# Fitting an antibody around an isoleucine on a HipA-domain protein

An isoleucine sits between a threonine and a glycine in a loop of our target, a bacterial HipA N-terminal subdomain 1 domain-containing protein. Its branched, oily side chain stands out in a short stretch that is otherwise mostly polar.

Target sequence: MRIGNKLEVIYKGNIKAGELWVDDDGYHFEYDDAFIEDVTTRPISVNMSKTQKSYHSKELFHYFKSILSEGENREQICKALSIDPSDDWSLLALTCQYDTIGAITVKNIEHGTV

Starting antibody Fv: VH: EVQLLESGGGLVRPGGSLRLSCAASEFTFVLYAMVWVRQAPGKGLEWVSAINAYNLKTYYADSVKSRFTISRDNSKNTLYLQMNSLRAEDTAVYYCARQKGLGSSALDLWGRGTLVTVSS VL: QSVLTQPPSVSAAPGQKVAVSCSGSSSNIGDGTVSWYQQLPGTAPKLLIYDNNKRASGIPDRFSGSKSGTSATLGITGLQTGDEADYYCGTWDYDISRQVFGGGTRLTVL

Modelled complex:
């Protein structure tokens, strides 16, 4: 599987919350229109309110950083996946597809990416 | 072939402790969330606890919270359940299970279980 | 009391079909994805259906799943005596942050 520059953010296993992507300008997150209008869904993070549709940051947003492996566990996972332990994006894209216990997961969007 | 094998069950007095182990083989253990499910004799399935693969966050059923501790040792491909302050209602076959992932909470691999009996 | 409700038993003759229902709430079946498990007598459970309607590897297409609102259904056609088992539905409940199961349905093939 090729890691693209865009991830689909999934709420509660099957509801598209939005898209998260990285480019030369940094990290971007955009809520899906249906999700932001649905009063029954909670924001993906207290710091990423649904009153704002689009977010931009030079650093990976705190919520997504907070769900990544750290320390020895991160090293073991990165070794198993053959990725650089400093590569937050690849780690997010590859590991958050396997771990579905929380309300938010990500899916790698491969179509049209290299 | 992919397998999960539980051990550590047995007979214990109320208030006692046991530690269950689940040995995983033939898959990349570190990448999967792992789960304990129990089944009392003649009863249905009861989810007990889970541990996330990469952030190691733990989750517990209310019935076992504060008494049971789930953990994993990825260097040994082993899942653990430390059970303290055991009660008669904890008597069950305890299954180790692998969560499928890829957006699914389904349990796609199960061990054969280990029996825990809590009795005077 | 299980969080998800299933009938305690269903029965049908060999070659016929049955449906096993599973009722929940918005926080579990409504928001989540449903899985189904078969437990043959004296054995561990086995995954049949995940993501509401997808068959696990090696599961024949006479097993099917569906979800509508806060209810899910396991369908079994072409019943065989080897299908006698307990069947459980399961899903993640996002309000209490745990997996929940139905109480199980005993299938008898007459």
């Amino acid at each position: 599987m090729r890691i693209g520059n865009k991830l689909e953010v999934i709420y509660k296993g099957n509801i598209k919350a939005g898209e998260l992507w990285v480019d030369d300008d940094g990290y971007h997150f955009e809520y899906d229109d249906a999700f932001i209008e649905d009063v029954t869904t909670r924001p993906i993070s207290v710091n990423m309110s649904k009153t704002q549709k689009s977010y931009h940051s030079k650093e990976l947003f705190h919520y997504f950083k907070s769900i990544l492996s750290e320390g020895e566990n991160r090293e073991q996972i990165c070794k198993a996946l053959s990725i650089d332990p400093s590569d937050d994006w690849s780690l997010l894209a590859l590991t958050c597809q396997y771990d579905t216990i929380g309300a938010i997961t990500v899916k790698n969007i491969e179509h049209g990416t290299v | 072939e992919v397998q999960l094998l539980e051990s550590g069950g047995g007979l214990v007095r109320p208030g006692g402790s046991l530690r269950l182990s689940c040995a995983a083989s033939e898959f990349t253990f570190v990448l999967y969330a792992m789960v304990w499910v129990r089944q009392a004799p003649g009863k249905g399935l009861e989810w007990v606890s889970a541990i996330n693969a990469y952030n190691l966050k733990t989750y517990y059923a209310d019935s076992v919270k504060s008494r049971f501790t789930i953990s994993r040792d990825n260097s040994k491909n082993t899942l653990y359940l430390q059970m303290n302050s055991l009660r008669a209602e904890d008597t069950a076959v305890y299954y180790c299970a692998r969560q499928k992932g890829l957006g699914s909470s389904a349990l796609d691999l199960w061990g054969r279980g280990t029996l825990v009996t809590v009795s005077s | 009391q299980s969080v998800l409700t299933q009938p305690p038993s269903v029965s049908a003759a060999p070659g016929q079909k049955v449906a096993v229902s599973c009722s929940g709430s918005s926080s579990n079946i409504g928001d989540g994805t449903v899985s189904w498990y078969q437990q043959l007598p004296g054995t561990a459970p086995k995954l049949l259906i995940y993501d509401n309607n997808k068959r696990a590897s090696g599961i024949p297409d006479r097993f099917s799943g569906s979800k509508s609102g806060t209810s899910a259904t396991l369908g079994i056609t072409g019943l065989q005596t080897g299908d006698e088992a307990d069947y459980y539905c399961g899903t993640w409940d996002y309000d209490i942050s745990r997996q929940v199961f139905g109480g199980g349905t005993r299938l008898t093939v007459l």

That isoleucine is I101. Binder residues carry HC (heavy chain) or LC (light chain), and unprefixed residues belong to the target. Numbering is sequential along each chain, with no antibody scheme. Every structure and binding effect here, however plausible, is computed rather than measured. Each variant is built on the running best and compared with it.

## CDR-H1 and CDR-H2

Problem: What happens when HC L31A trims a CDR-H1 leucine?

Solution: The variant ranks worse. Neither it nor the start can be placed reliably on the target, so contacts offer no explanation.

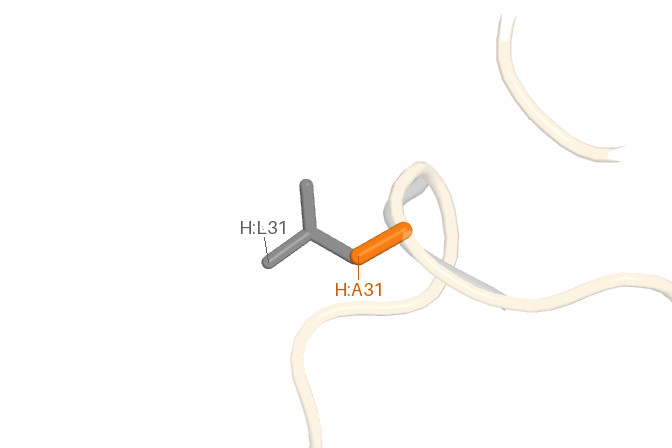
HC L31A, with the old binder overlaid on the new pose and no target residue near enough to draw; close-ups show old side chains gray, new ones orange and target residues blue. Throughout, dashed lines are the polar contacts of just the one model drawn; the description keeps to bonds found in a majority of the models.

Problem: What about removing a CDR-H2 ring with HC Y54A?

Solution: This is a far better predicted binder and becomes the running best. A definite pose emerges, with the HC A54 backbone hydrogen bonding to N73 and D99. The bulky tyrosine probably kept the loop from approaching so closely.

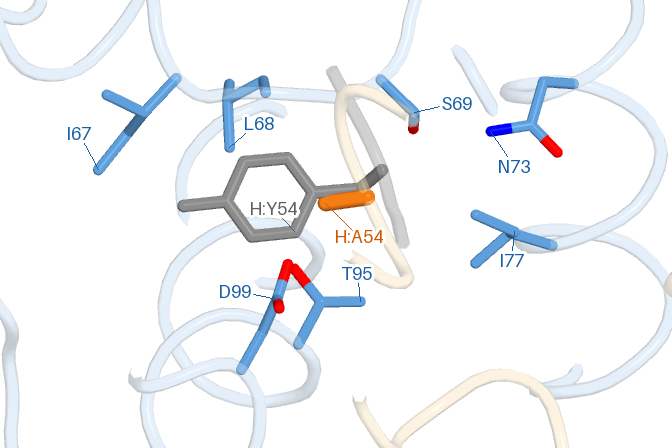
HC Y54A near I67, N73, T95 and D99.

## Around the isoleucine loop

Problem: How does HC Q99Y fare alongside LC R98E?

Solution: The pair ranks better and is carried forward. HC Y99 keeps glutamine's contact with I101 but loses its hydrogen bond to T100. HC N52 switches its bond from D99 to the I101 backbone, and the backbones of HC N55 and HC G103 gain bonds to D99 and Q97, respectively. LC position 98 makes no lasting contact either way, and neither mutation can be credited alone.

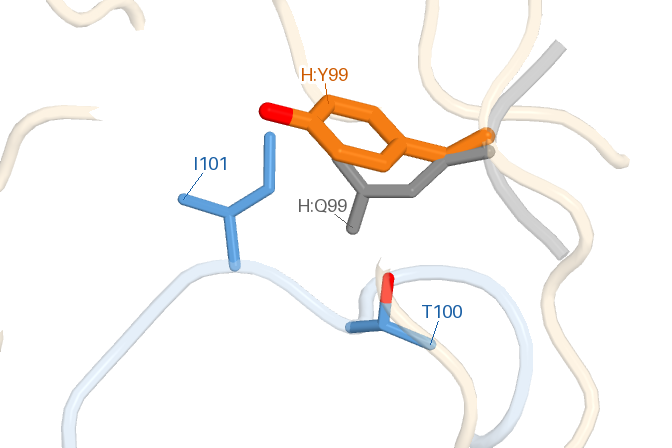
HC Q99Y beside T100 and I101.

Problem: What comes of the conservative swaps HC L31M and LC W92Y?

Solution: Together they are expected to hurt. HC L31 rests against L81, T95 and Y98, whereas methionine keeps only Y98. The smaller ring of LC Y92 merely grazes I101, which tryptophan leaned on. Thinner packing at both sites is a plausible cause.

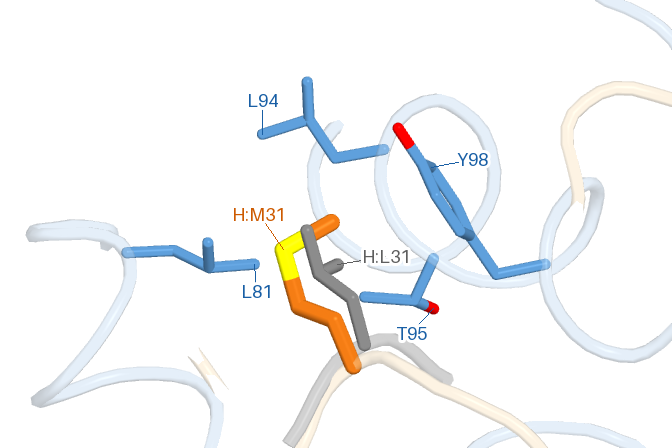
HC L31M with L81, L94, T95 and Y98.

Problem: What if LC W92E and LC Y94R exchange two aromatics for charges?

Solution: The variant is predicted to bind far worse. Glutamate, a poor partner for hydrocarbon, only skims I101. Arginine still contacts K12, but loses tyrosine's packing with A103 and bonds to the backbone of K12 instead of G13.

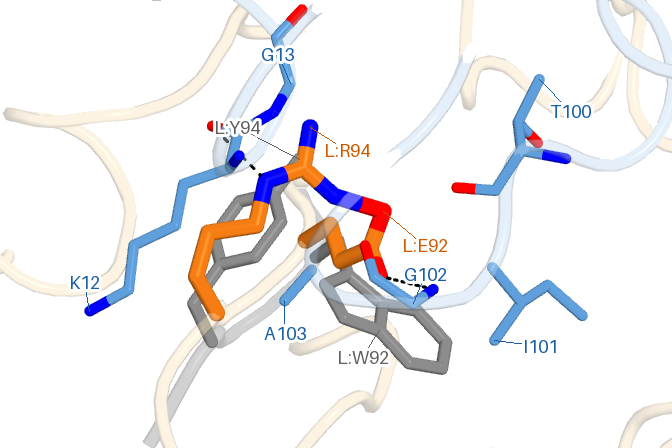
LC W92E and LC Y94R near K12, G13, I101 and A103.

Problem: How does LC Y94R do when paired with HC A54V?

Solution: This ranks far worse. Valine keeps alanine's backbone bonds and adds contacts with L68, S69, T95 and D99, but neighbouring HC N55 loses I67 and D99. Arginine gives up tyrosine's hold on K12, G13 and A103. Crowding in CDR-H2, the lost light-chain contacts, or both could be responsible.

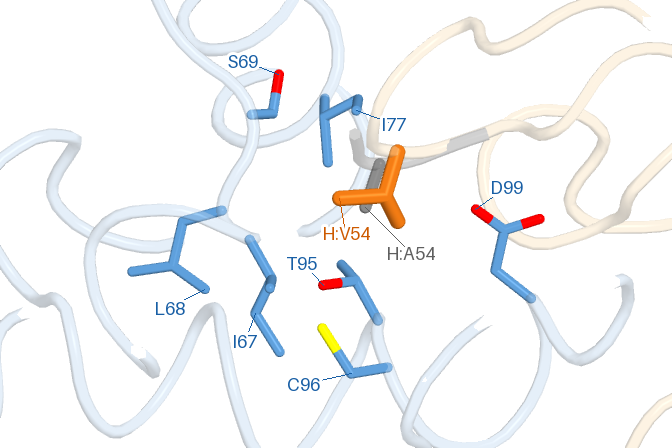
HC A54V among I67, L68, S69, T95 and D99.

Problem: What follows when HC A50L adds bulk and HC Y99G removes it?

Solution: The result is a poorer predicted binder. Leucine meets I101 more fully than alanine did, but glycine forfeits the ring's contact there, and HC L102 loses Y98. Glycine may also leave CDR-H3 too flexible.

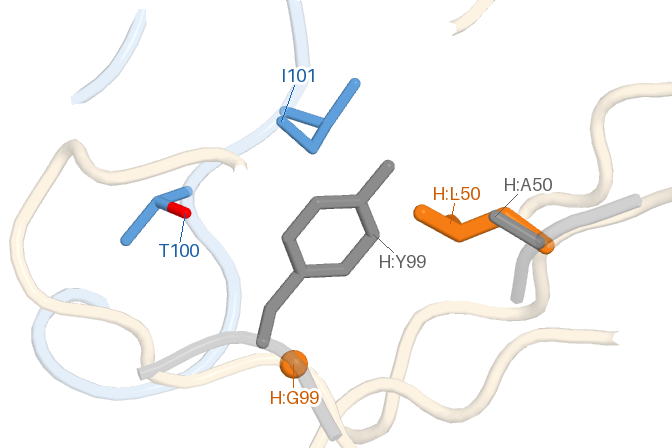
HC A50L and HC Y99G beside T100 and I101.

Problem: What is the effect of shrinking two CDR-H2 residues with HC L56G and HC Y59T?

Solution: The pair is expected to hurt. Threonine still reaches I101, as tyrosine did, but glycine loses leucine's contact with N73. The backbone bonds from HC A53 and HC A54 to N73 also vanish, suggesting that the leucine helps seat this loop.

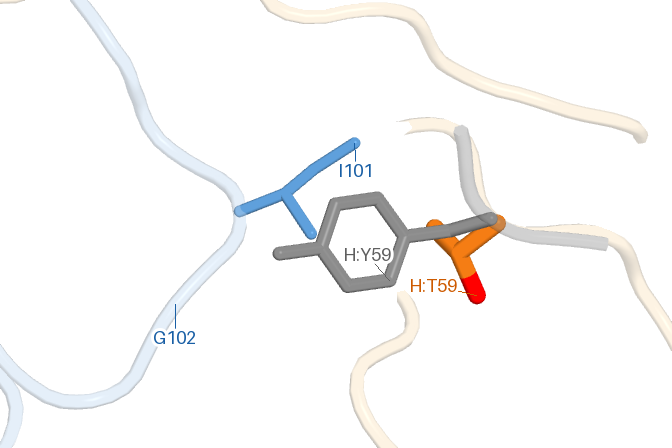
HC Y59T next to I101 and G102.

## The helical flank and adjoining loop

Problem: How do HC V30L and HC S105T fare, each adding one carbon?

Solution: The variant is predicted to bind better and becomes the running best. Leucine keeps valine's contact with I77 and extends to A80. Threonine settles against T100, which serine only brushed. Both seem to fill small gaps without costing other contacts, though their shares cannot be separated.

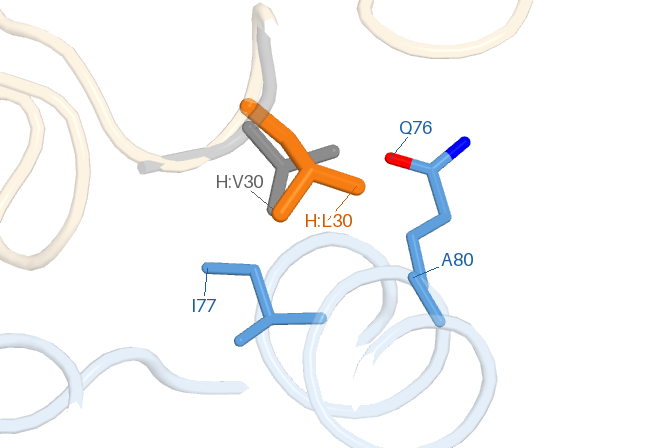
HC V30L alongside Q76, I77 and A80.

Problem: What about introducing rings with HC L31W and HC N52Y?

Solution: This is a far poorer predicted binder. Tryptophan trades leucine's T95 contact for Y98 and a bond to the L94 backbone. Tyrosine stays against D99 and I101, but its hydrogen bond goes to the backbone of G102 instead of I101. The recently gained A80 and T100 contacts disappear, so the rings may displace their neighbours.

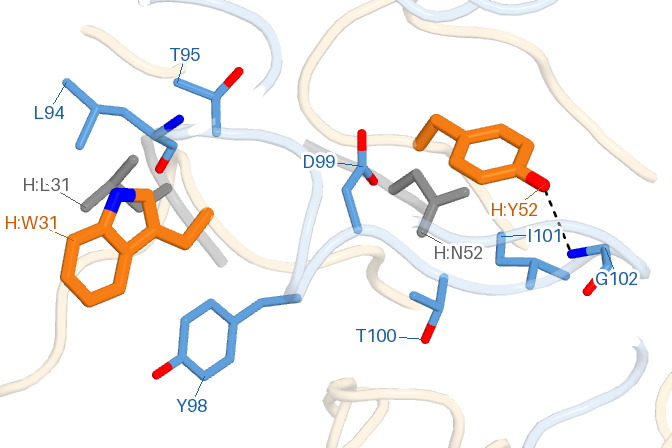
HC L31W and HC N52Y with L94, T95, Y98, D99, I101 and G102.

Problem: Where do HC A53L and HC L102Q leave the design?

Solution: It ranks far worse, although both positions keep their backbone bonds. HC L53 adds contacts with T95, Y98 and D99, while HC Q102 exchanges packing against Q97 and Y98 for another bond to Q97. HC N52 also loses I101. The added contacts apparently cannot repay these losses.

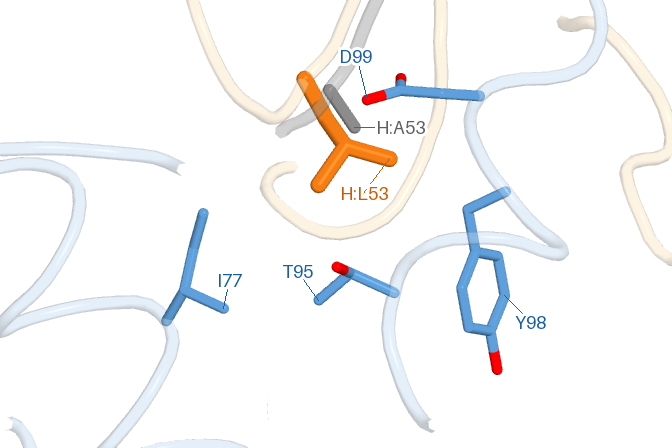
HC A53L among I77, T95, Y98 and D99.

## The edges of the site

Problem: What do HC Y59N and HC S104R do together?

Solution: They are expected to hurt. Asparagine scarcely reaches I101, where tyrosine supplied both packing and a hydrogen bond. Arginine loses serine's backbone bond to T100, and HC Y99 shifts from I101 to T100. The grip on this loop appears looser.

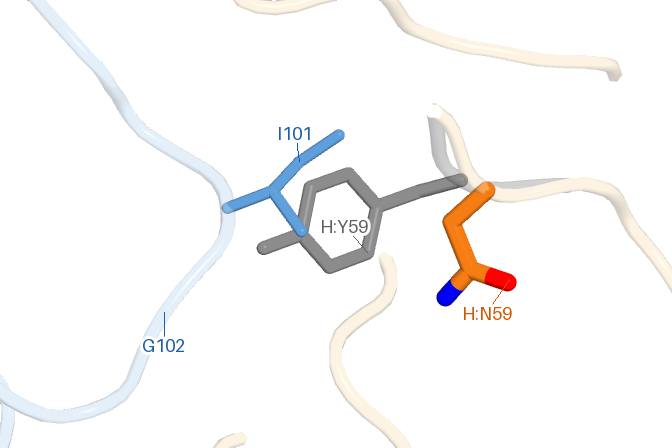
HC Y59N near I101 and G102.

Problem: How does the interface respond to HC L31P with LC G32R?

Solution: The variant is predicted to bind far worse, and its pose becomes uncertain. Previously HC L31 lay against T95 and the LC G32 backbone bonded to N14. Adding proline and removing glycine both restrict backbone shape, which may distort these loops.

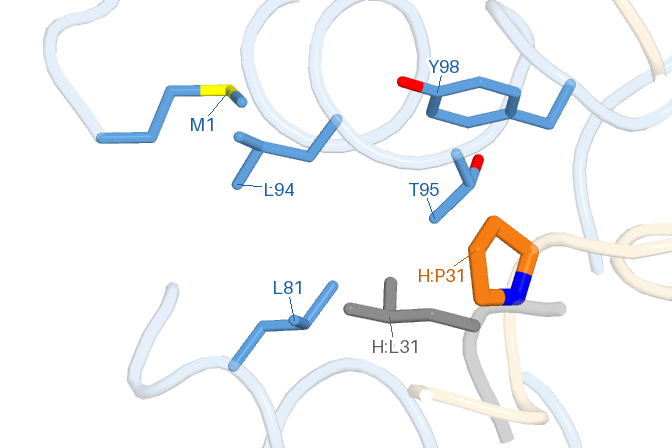
HC L31P with M1, L81, L94, T95 and Y98.

Problem: What changes when HC N55D and HC L102R introduce charges?

Solution: The variant ranks about the same, so the running best stands. Both residues keep their predecessors' contacts. Arginine adds a hydrogen bond to Y98, but aspartate brings negative charge close to D99, and HC T105 loses T100. These effects may cancel.

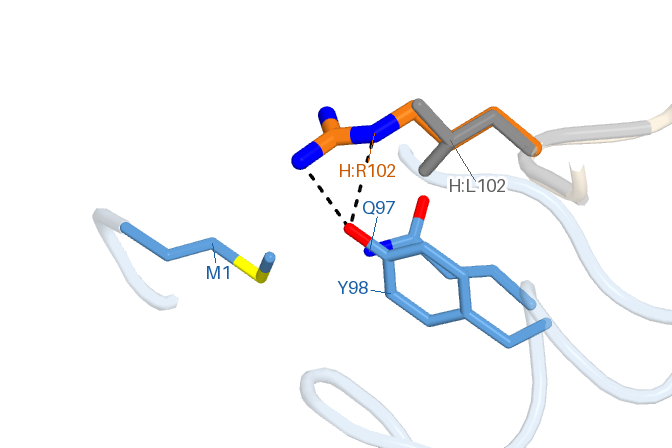
HC L102R beside M1, Q97 and Y98.

## The heavy chain at T100 and I101

Problem: What does HC S104R do alone?

Solution: It makes a far poorer predicted binder. The backbone bond to T100 survives this time, while packing is lost between HC N52 and I101 and between HC L102 and Y98. A long, charged side chain may fit badly here, but contacts do not explain why the drop exceeds that seen alongside HC Y59N.

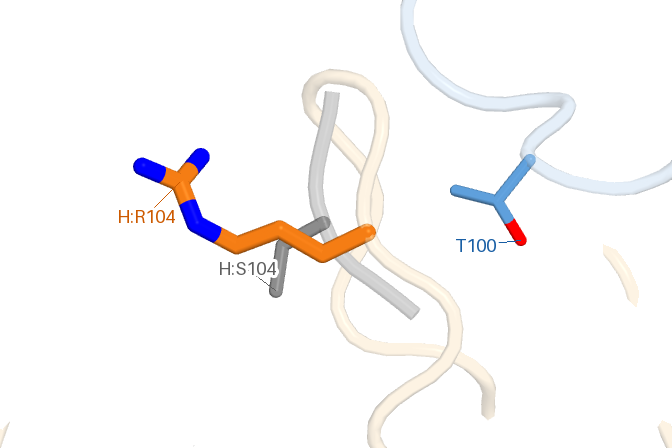
HC S104R next to T100.

Problem: What happens when HC A33F replaces a methyl with an aromatic side chain?

Solution: It ranks worse. Alanine only grazed Y98, whereas phenylalanine presses against D99 and I101. However, HC N52 loses its packing and hydrogen bond with I101, and HC L31 loses T95. The ring seems to compete for space already in use.

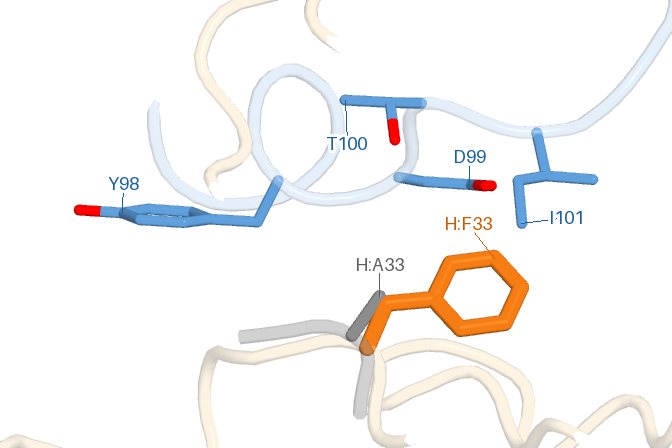
HC A33F facing Y98, D99, T100 and I101.

Problem: How does HC Y59K compare with the running best?

Solution: Predicted binding is about unchanged, and tyrosine stays. Lysine loses the hydrogen bond to the I101 backbone but still lies against that residue. Its long hydrocarbon stem may stand in for the ring.

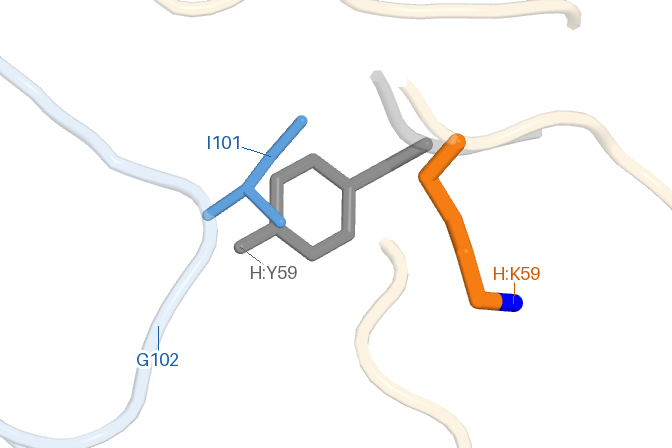
HC Y59K beside I101 and G102.

## The whole interface

The overall best carries HC V30L, HC Y54A, HC Q99Y, HC S105T and LC R98E. It is a far better predicted binder than the start, with a confidently modelled interface.

Final sequence: VH: EVQLLESGGGLVRPGGSLRLSCAASEFTFLLYAMVWVRQAPGKGLEWVSAINAANLKTYYADSVKSRFTISRDNSKNTLYLQMNSLRAEDTAVYYCARYKGLGSTALDLWGRGTLVTVSS VL: QSVLTQPPSVSAAPGQKVAVSCSGSSSNIGDGTVSWYQQLPGTAPKLLIYDNNKRASGIPDRFSGSKSGTSATLGITGLQTGDEADYYCGTWDYDISEQVFGGGTRLTVL

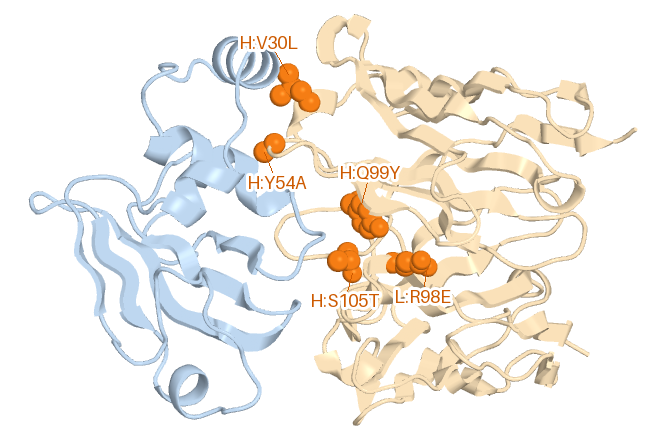
The final complex, with the target pale blue, the binder pale orange and side chains that differ from the start as orange spheres.

The predictions favor surrounding I101 with the rings of HC Y59, HC Y99 and LC W92, while HC N52 bonds to its backbone. Lysine is tolerated at HC position 59. They also favor a compact CDR-H2, whose backbone at HC A53 and HC A54 can reach N73 and D99. Alanine in place of HC Y54 is the clearest single gain.

Around this centre, the preferred side chains are mid-sized: HC L30 against I77 and A80, HC L31 against T95, HC L56 against N73, HC L102 against Q97 and Y98, and HC T105 against T100. LC Y94 holds the edge at K12 and G13.

The predictions argue against tyrosine at HC position 54, phenylalanine at HC position 33 and arginine at HC position 104. Less directly, paired mutations warn against replacing the CDR-L3 aromatics or HC L31. On this target, extra bulk looks most useful where it fills a gap and leaves the neighbouring contacts intact.